# Designing a nanobody against a bacterial effector-binding domain

Our target is a Eubacteriales protein containing a bacterial transcription activator effector binding domain: MLEIKENQELNVTNILSFRGKIKQSELEGIGKEMECYIHSSGAKKSETPITATYGVEGDTFDMEILMPIDRSIASTDRFVFKNQIKIVNAVTASYKGHPMGLQEACNELNQYITEHRLQPITVGYNVTKEMDMLNLDNTQIDVFVGISPNIL

Our starting nanobody is: QVQLVESGGGLVQAGGSLRLSCAASGYTDSLDAMGWFRQAPGKEREGVAAMYLYRPKLLYADSVKGRFTISRDKGKNTVYLQMDSLKPEDTATYYCAALEALASTLFTYHWGQGTQVTVSS

In silico complex, binder last:
């Protein structure tokens, strides 16, 4: 069941980011490369990853994988360290269910944004709030979309 | 690669106790959660207990709440399942599992080979 709230904020510090055009089949390998780099740099994951999709062309996704970590580490050509990501004045959809069902929730959020004449200024950021290892159907993922403060 | 090795299974009378251990090796710093599943013959594998590795959160199946306790020895990367007040219906192969979150919608499970628990009446 989808719950939508306005005037929300996403604020995360110390993030290793990958941004690129990838196929779904490459996602696992990229995630493992990021984890390996984090470990070799003396850092540790501090939360579950955040993802954002900027576009889809056929089987290729232009997306960002954001891994929160416990300290600052060096950027590389493939992975960029960011001190912070912050989205204010966000509309947020809280999705509860299996992660495979997230796309329909994103569609409902986009419809809400259109119907309420909100002006999105970011893509959706998918943030896992609750991970149920024993039953993924109980997982909670919040989707944050930044909204322009301008009223036109 | 993460490897998980279970131990501590065996035969016990109803009402008894047993303690399972799971030793994790490999890239264990990448794990988001560890826990236990079980599978009785002819049934699907079901979740039993889980603990999150960077949050103070524990999960239990309703059928084991109050009887089973999951815990961790951080110095040895070992997760335990203390099983008290055992019932014949707890008879199953118990699997240690670890969960790796690689993206907001991609979770990868790693599994041990399992250890048999048999509870006689």
């Amino acid at each position: 069941m989808l719950e939508i709230k306005e005037n929300q904020e996403l604020n995360v510090t110390n993030i290793l980011s990958f941004r690129g055009k990838i196929k779904q089949s490459e996602l696992e390998g990229i995630g493992k490369e990021m984890e390996c780099y984090i470990h070799s740099s003396g850092a540790k994951k501090s939360e579950t990853p955040i993802t954002a999709t900027y576009g889809v062309e056929g089987d290729t996704f232009d997306m960002e994988i954001l891994m929160p970590i416990d300290r600052s580490i060096a950027s590389t050509d493939r992975f960029v360290f960011k001190n912070q990501i912050k989205i204010v004045n966000a509309v947020t959809a809280s999705y509860k269910g299996h992660p495979m069902g997230l796309q329909e929730a994103c569609n409902e959020l986009n419809q809400y944004i259109t119907e309420h004449r909100l002006q999105p200024i970011t893509v959706g950021y998918n943030v896992t709030k609750e991970m149920d290892m024993l039953n993924l159907d109980n997982t909670q993922i919040d989707v944050f979309v930044g909204i322009s403060p301008n009223i036109l | 690669q993460v490897q998980l090795v279970e131990s501590g299974g065996g035969l016990v009378q109803a009402g008894g106790s047993l303690r399972l251990s799971c030793a994790a090796s490999g890239y264990t710093d990448s794990l988001d959660a560890m826990g236990w599943f079980r599978q009785a013959p002819g049934k699907e594998r079901e979740g039993v207990a889980a603990m999150y590795l960077y949050r103070p959160k524990l999960l239990y199946a309703d059928s084991v709440k109050g009887r089973f306790t999951i815990s961790r020895d951080k110095g040895k990367n070992t997760v335990y399942l203390q099983m008290d007040s055992l019932k014949p219906e707890d008879t199953a192969t118990y699997y240690c599992a670890a969960l790796e979150a690689l993206a907001s919608t991609l979770f990868t499970y790693h599994w041990g080979q399992g250890t048999q628990v048999t509870v006689s009446s």

The site spans a helical face of the target from Leu27 to His39, a loop from Lys45 to Pro49, and a strand and loop from Asn126 to Leu136, with Pro99 nearby. Residues are numbered sequentially along each chain, without an antibody numbering scheme. Every structure and every shift in binding here is computed, and none is measured. Each round alters the baseline, our best design so far.

## 1. Ser30Arg, Leu102Thr and Ser104Asn

These changes are predicted to weaken binding. The binder's Leu102, in CDR3, lies along the target's Glu28, Gly31, Lys32 and Glu35, whereas the smaller threonine keeps only Gly31. In CDR1, Arg30 brings a positive charge near the target's Lys32, which loses its salt bridge to the binder's Glu100. Asn104 adds hydrogen bonds, apparently too little to compensate. The starting design stays.

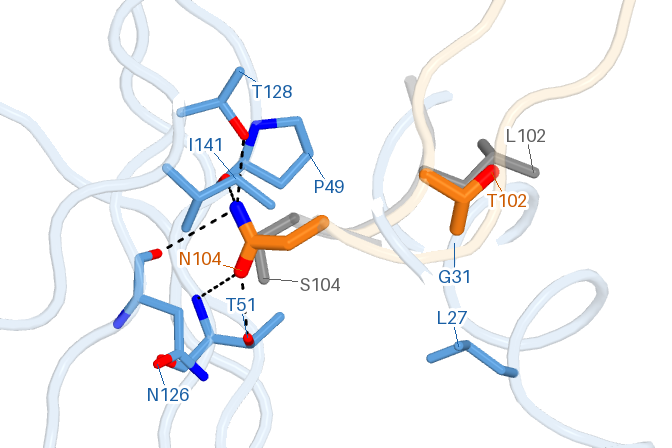
Ser104Asn and Leu102Thr near the target's Gly31, Thr51 and Asn126, with old side chains gray, new ones orange and target residues blue. In every panel, a dashed line is a polar contact in that particular model; the text counts only contacts that most of the models share.

## 2. Ala33Ile, Lys57Arg and Phe107Pro

Here we get a far poorer predicted binder. Arg57 preserves the salt bridge to the target's Glu130, and Ile33 adds contact with its Met131. At CDR3 position 107, however, proline loses the phenylalanine's contact with that methionine and constrains the backbone. Proline is a plausible culprit, though CDR1 contacts also rearrange.

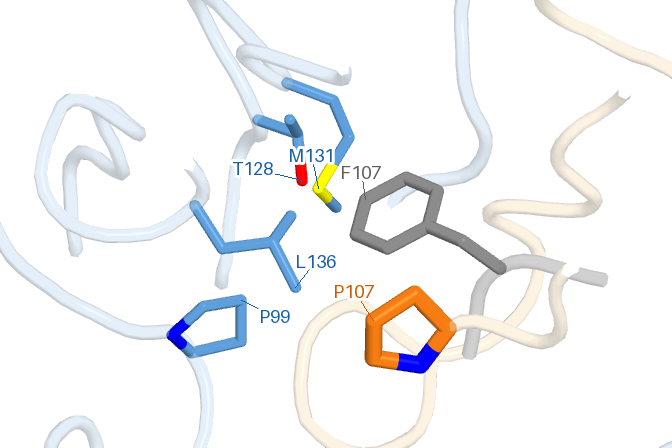
Phe107Pro beside the target's Pro99, Met131 and Leu136.

## 3. Tyr52Phe, Arg55Ala and Leu99Gln

This variant is expected to be a weaker binder. In CDR2, Phe52 lacks the hydroxyl that bonds to the target's backbone, and Ala55 gives up a salt bridge to the target's Glu47 and a hydrogen bond to its Lys129 backbone. In CDR3, Leu99 touches the target's Met131 and Met133, while polar glutamine retains only Met133. Any of these losses could matter.

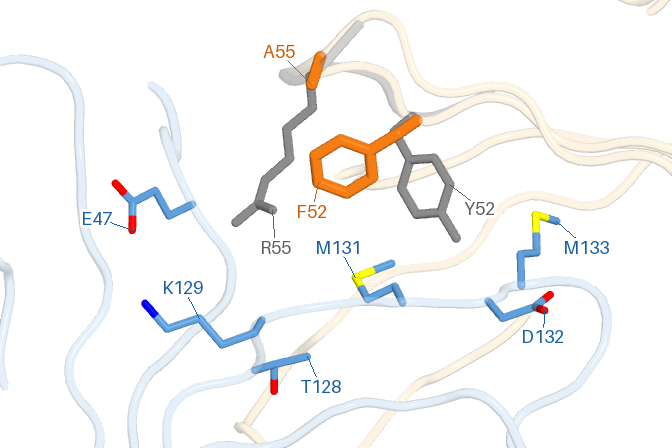
Tyr52Phe and Arg55Ala with the target's Glu47, Lys129, Met131 and Asp132.

## 4. Leu102Phe, Ala103Ser and Thr108Lys

This trio is predicted to strengthen binding. Thr108 only grazes the target's Glu28, but lysine forms a salt bridge with it, despite the nearby positive charge of the target's Lys32. Phe102 meets the same helical residues as leucine with a broader surface, and Ser103 keeps alanine's contact with the target's Leu27. Both the charge pair and the ring may help. All three changes enter the baseline.

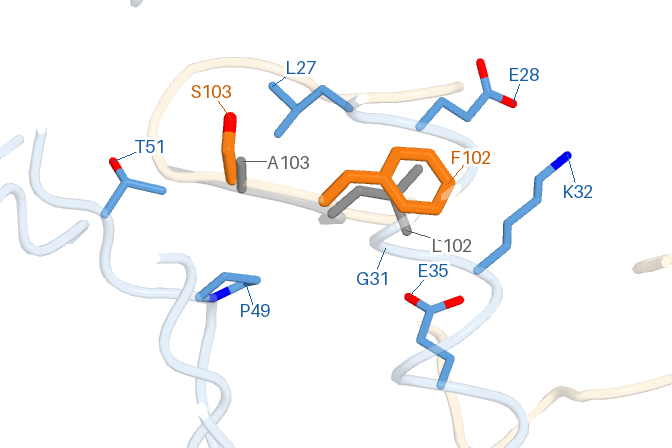
Leu102Phe and Ala103Ser against the target's Leu27, Glu28, Gly31, Lys32 and Glu35.

## 5. Ala50Arg, Phe102Trp and Phe107Leu

The result is expected to be a much weaker binder. The complex cannot be modelled reliably, so we have no new contacts to read. In the baseline, CDR2's Ala50 sits against the target's Met133 and Leu134, where a long, charged arginine would probably fit badly. The two aromatic replacements could also contribute.

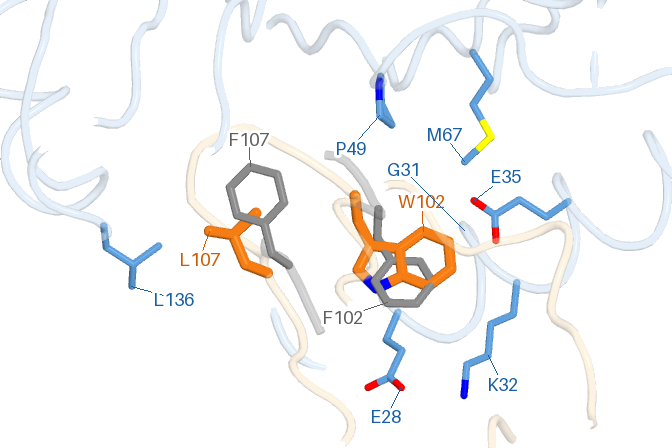
Phe102Trp and Phe107Leu, with target residues including Glu28, Lys32 and Leu136.

## 6. Gly35Ile, Ala98Leu and Ala101Trp

Enlarging these small residues is predicted to weaken binding sharply. Trp101 reaches the target's Thr48, Thr128 and Met131 but loses alanine's backbone hydrogen bond to Lys45. Ile35 and Leu98 make little or no target contact, and the binder's framework Phe37 loses touch with the target's Met133. Crowding is a possible explanation.

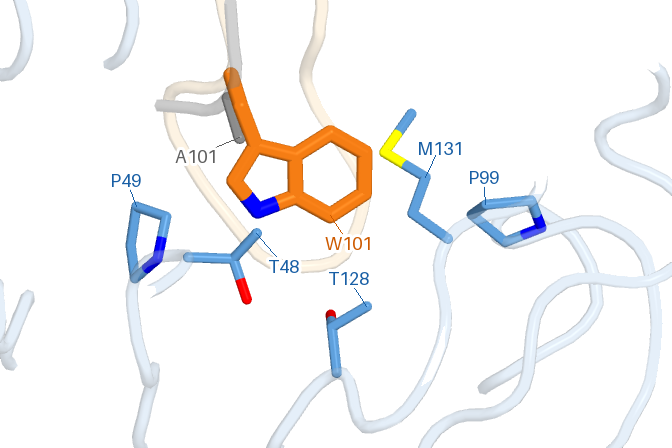
Ala101Trp among the target's Thr48, Pro49, Thr128 and Met131.

## 7. Ala101Met, Leu106Met and Phe107Ile

Predicted binding is essentially unchanged. Met101 trades alanine's contacts with the target's Lys45 and Pro49 for Thr48, Thr128 and Met131. Meanwhile, Met106 lets go of the target's Glu28, and Ile107 of its Met131. Gains and losses may cancel, and we keep the round 4 baseline.

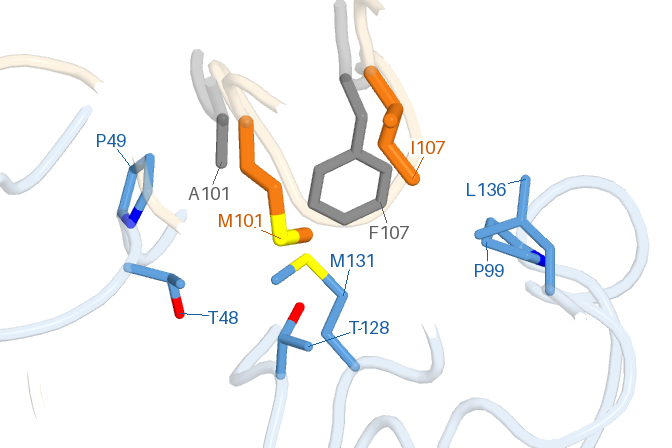
Ala101Met and Phe107Ile near the target's Thr48, Pro99, Thr128 and Met131.

## 8. Ala101Ile

On its own, this change gives a better predicted binder. Isoleucine rests against the target's Thr48 and Met131, giving up alanine's Pro49 contact and backbone hydrogen bond to Lys45. A compact, branched hydrophobic side chain seems to suit the space between these target loops. Methionine and tryptophan reach it too, but their accompanying changes prevent a clean comparison. Ile101 joins the baseline.

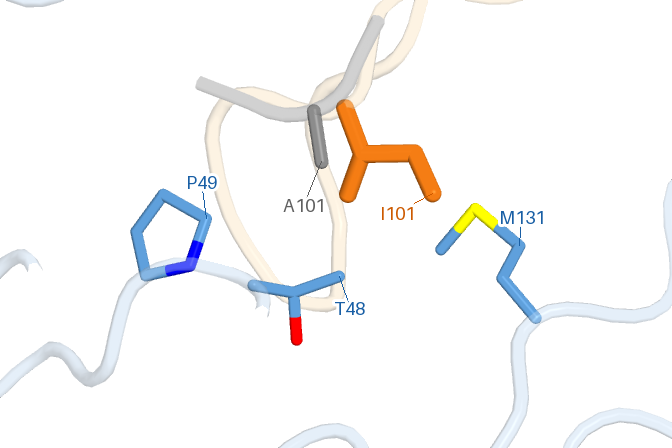
Ala101Ile beside the target's Thr48, Pro49 and Met131.

## 9. Tyr52Leu, Tyr54Leu and Tyr109Phe

Replacing these tyrosines leaves predicted binding about level. Positions 52 and 109 lose their hydrogen bonds to the target's backbone, but Leu52 touches its Met131, and Phe109 its Met133 and Leu136. Leu54 extends tyrosine's contact with the target's Ser46 and Glu47 to Lys45 and Thr48. Nonpolar contact may offset the lost bonds. The baseline stands.

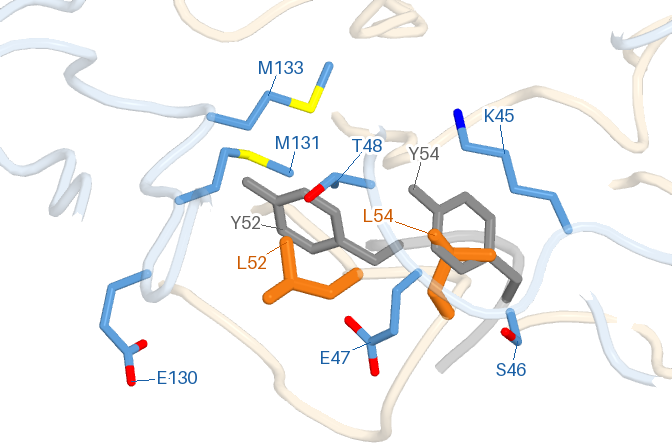
Tyr54Leu and Tyr52Leu with the target's Lys45 to Thr48, Met131 and Met133.

## 10. Tyr54Phe, Phe102Leu and Tyr109Ile

This combination is a much poorer predicted binder. Ile109 loses the hydrogen bond to the target's Met133 and, unlike phenylalanine, offers no lasting contact in exchange. Back at leucine, binder position 102 keeps the target's Glu28 but loses Lys32, while Phe54 shifts from the target's Glu47 toward Lys45. The missing rings at 102 and 109 may be the cost.

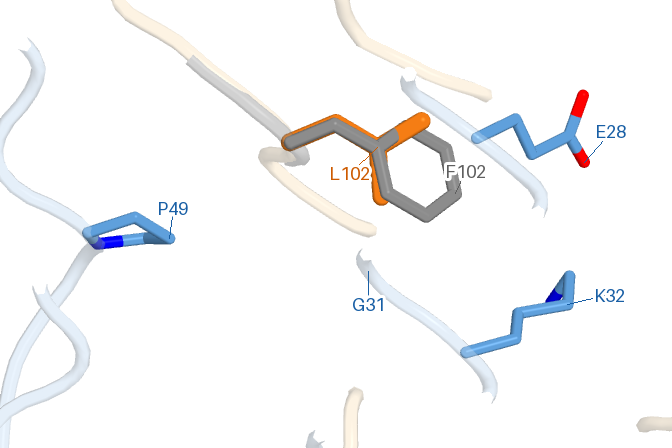
Phe102Leu near the target's Glu28, Gly31 and Lys32.

## 11. Leu99Tyr

This single change is predicted to weaken binding greatly. Tyrosine touches the target's Met131 and Met133 just as leucine does, and the binder's Tyr52 loses its hydrogen bond to the Met133 backbone. The contacts hardly explain so large a drop. Perhaps the rigid ring, with its polar tip, fits poorly against the methionines.

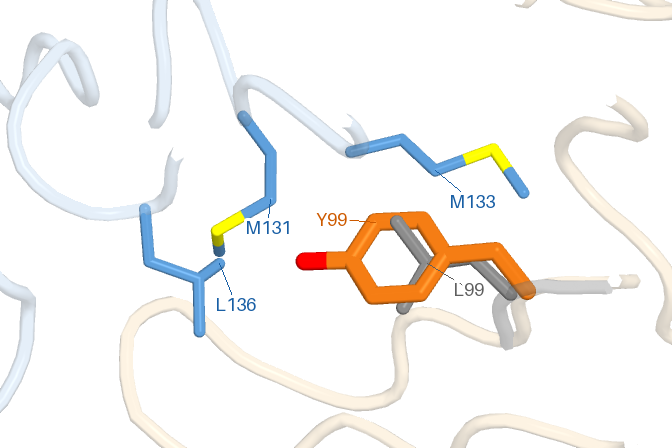
Leu99Tyr beside the target's Met131, Met133 and Leu136.

## 12. Ile101Gly

With this side chain removed, the design is expected to be a weaker binder. Glycine restores the backbone hydrogen bond to the target's Lys45 but abandons Thr48 and Met131. Together with round 8, this suggests that filling the space well is worth more than that bond. We keep isoleucine.

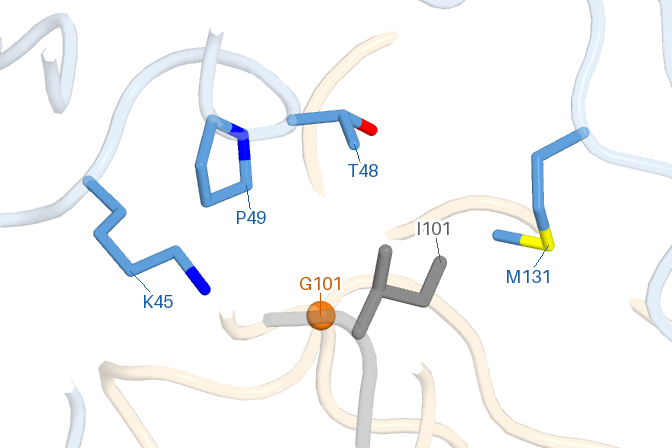
Ile101Gly with the target's Lys45, Thr48 and Met131.

## 13. Tyr52Phe

This change makes little difference to predicted binding. Without the hydroxyl, the hydrogen bonds to the target's Met131 and Met133 backbone disappear, and the ring only brushes Met131. Those bonds look dispensable here, which points toward Arg55Ala or Leu99Gln as the trouble in round 3, although that baseline differed. Tyr52 stays.

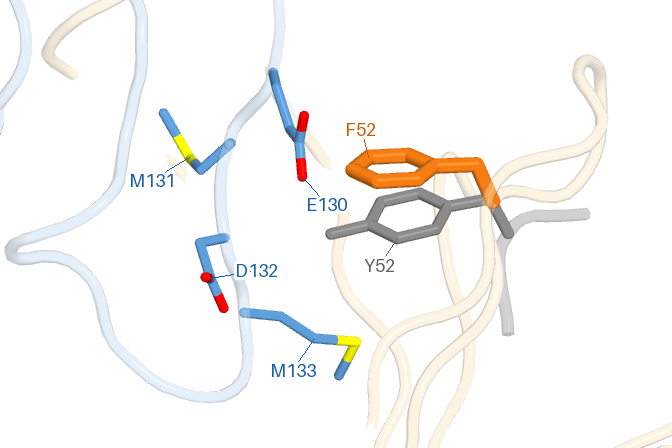
Tyr52Phe near the target's Met131, Asp132 and Met133.

## 14. Phe102Tyr, Ser103His and Phe107Ile

We now have a far poorer predicted binder. Tyr102 keeps the ring's contacts with the target's Glu28 and Lys32, the larger His103 presses against its Thr51, and Ile107 loses its Pro99. The binder's Glu100 also loses its salt bridge, and its Leu99 leaves the target's Met131. CDR3 may be sitting differently. Since Phe107Ile also appears in the neutral round 7, the other changes are likelier suspects.

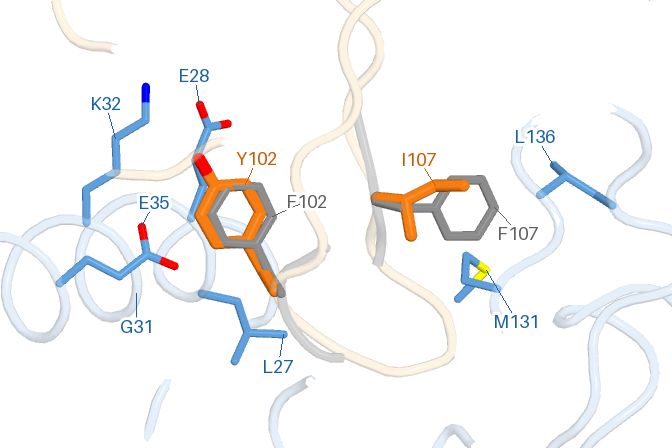
Phe102Tyr and Phe107Ile with the target's Glu28, Lys32, Met131 and Leu136.

## 15. Tyr52Phe, Leu59Asp and Glu100Pro

These changes are predicted to weaken binding substantially. CDR2's Leu59 lies against the target's Asp132 and Leu134, so aspartate puts one negative charge beside another. Pro100 relieves a like-charge pairing with the target's Glu28 but sacrifices the salt bridge to its Lys32 and restricts the CDR3 backbone. Because Tyr52Phe alone is neutral, the cost probably comes from one or both of these.

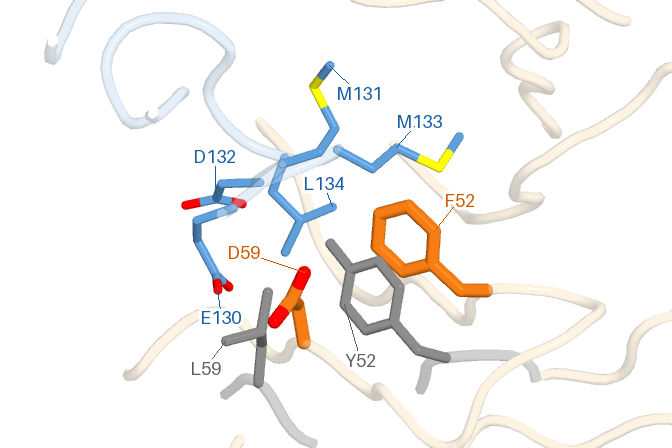
Leu59Asp and Tyr52Phe near the target's Met131, Asp132 and Leu134.

## What this target wants

The best design comes from round 8. It carries Ala101Ile, Leu102Phe, Ala103Ser and Thr108Lys, has a confidently modelled interface, and is expected to be a stronger binder than the start.

Its sequence is: QVQLVESGGGLVQAGGSLRLSCAASGYTDSLDAMGWFRQAPGKEREGVAAMYLYRPKLLYADSVKGRFTISRDKGKNTVYLQMDSLKPEDTATYYCAALEIFSSTLFKYHWGQGTQVTVSS

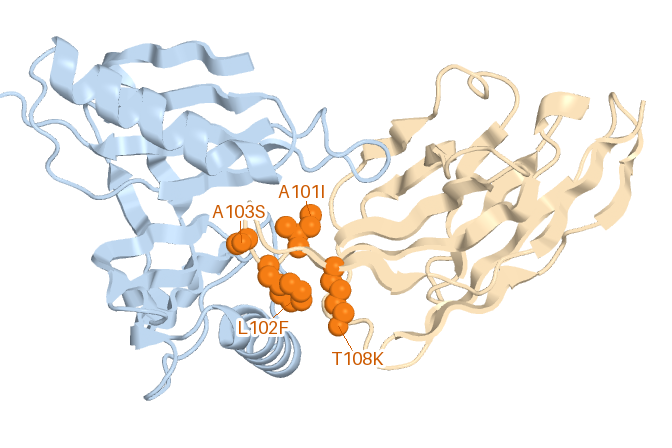
The final complex, with the target pale blue, the binder pale orange and side chains that differ from the start as orange spheres.

The predictions favor well-fitted hydrophobic side chains around the target's Met131, Met133, Leu134 and Leu136. The clearest evidence is for isoleucine at binder position 101 and leucine at 99, each tested by a single change. The binder's Phe37, Ala50, Leu59 and Phe107 complete that surface.

Along the target's helix, they favor the binder's Phe102 and Leu106, with Lys108 paired to the target's Glu28 and Glu100 to its Lys32. In the final model, the binder's Asp32 also pairs with the target's Lys45, and its Arg55 and Lys57 with Glu130. The tyrosine hydroxyls at binder positions 52 and 109 appear optional.

The predictions argue against tyrosine at binder position 99 and glycine at 101. Less certainly, since these come in groups, they also discourage charges at 50 and 59, proline at 100 or 107, a small polar residue at 102, and extra bulk at 35, 98 or 103.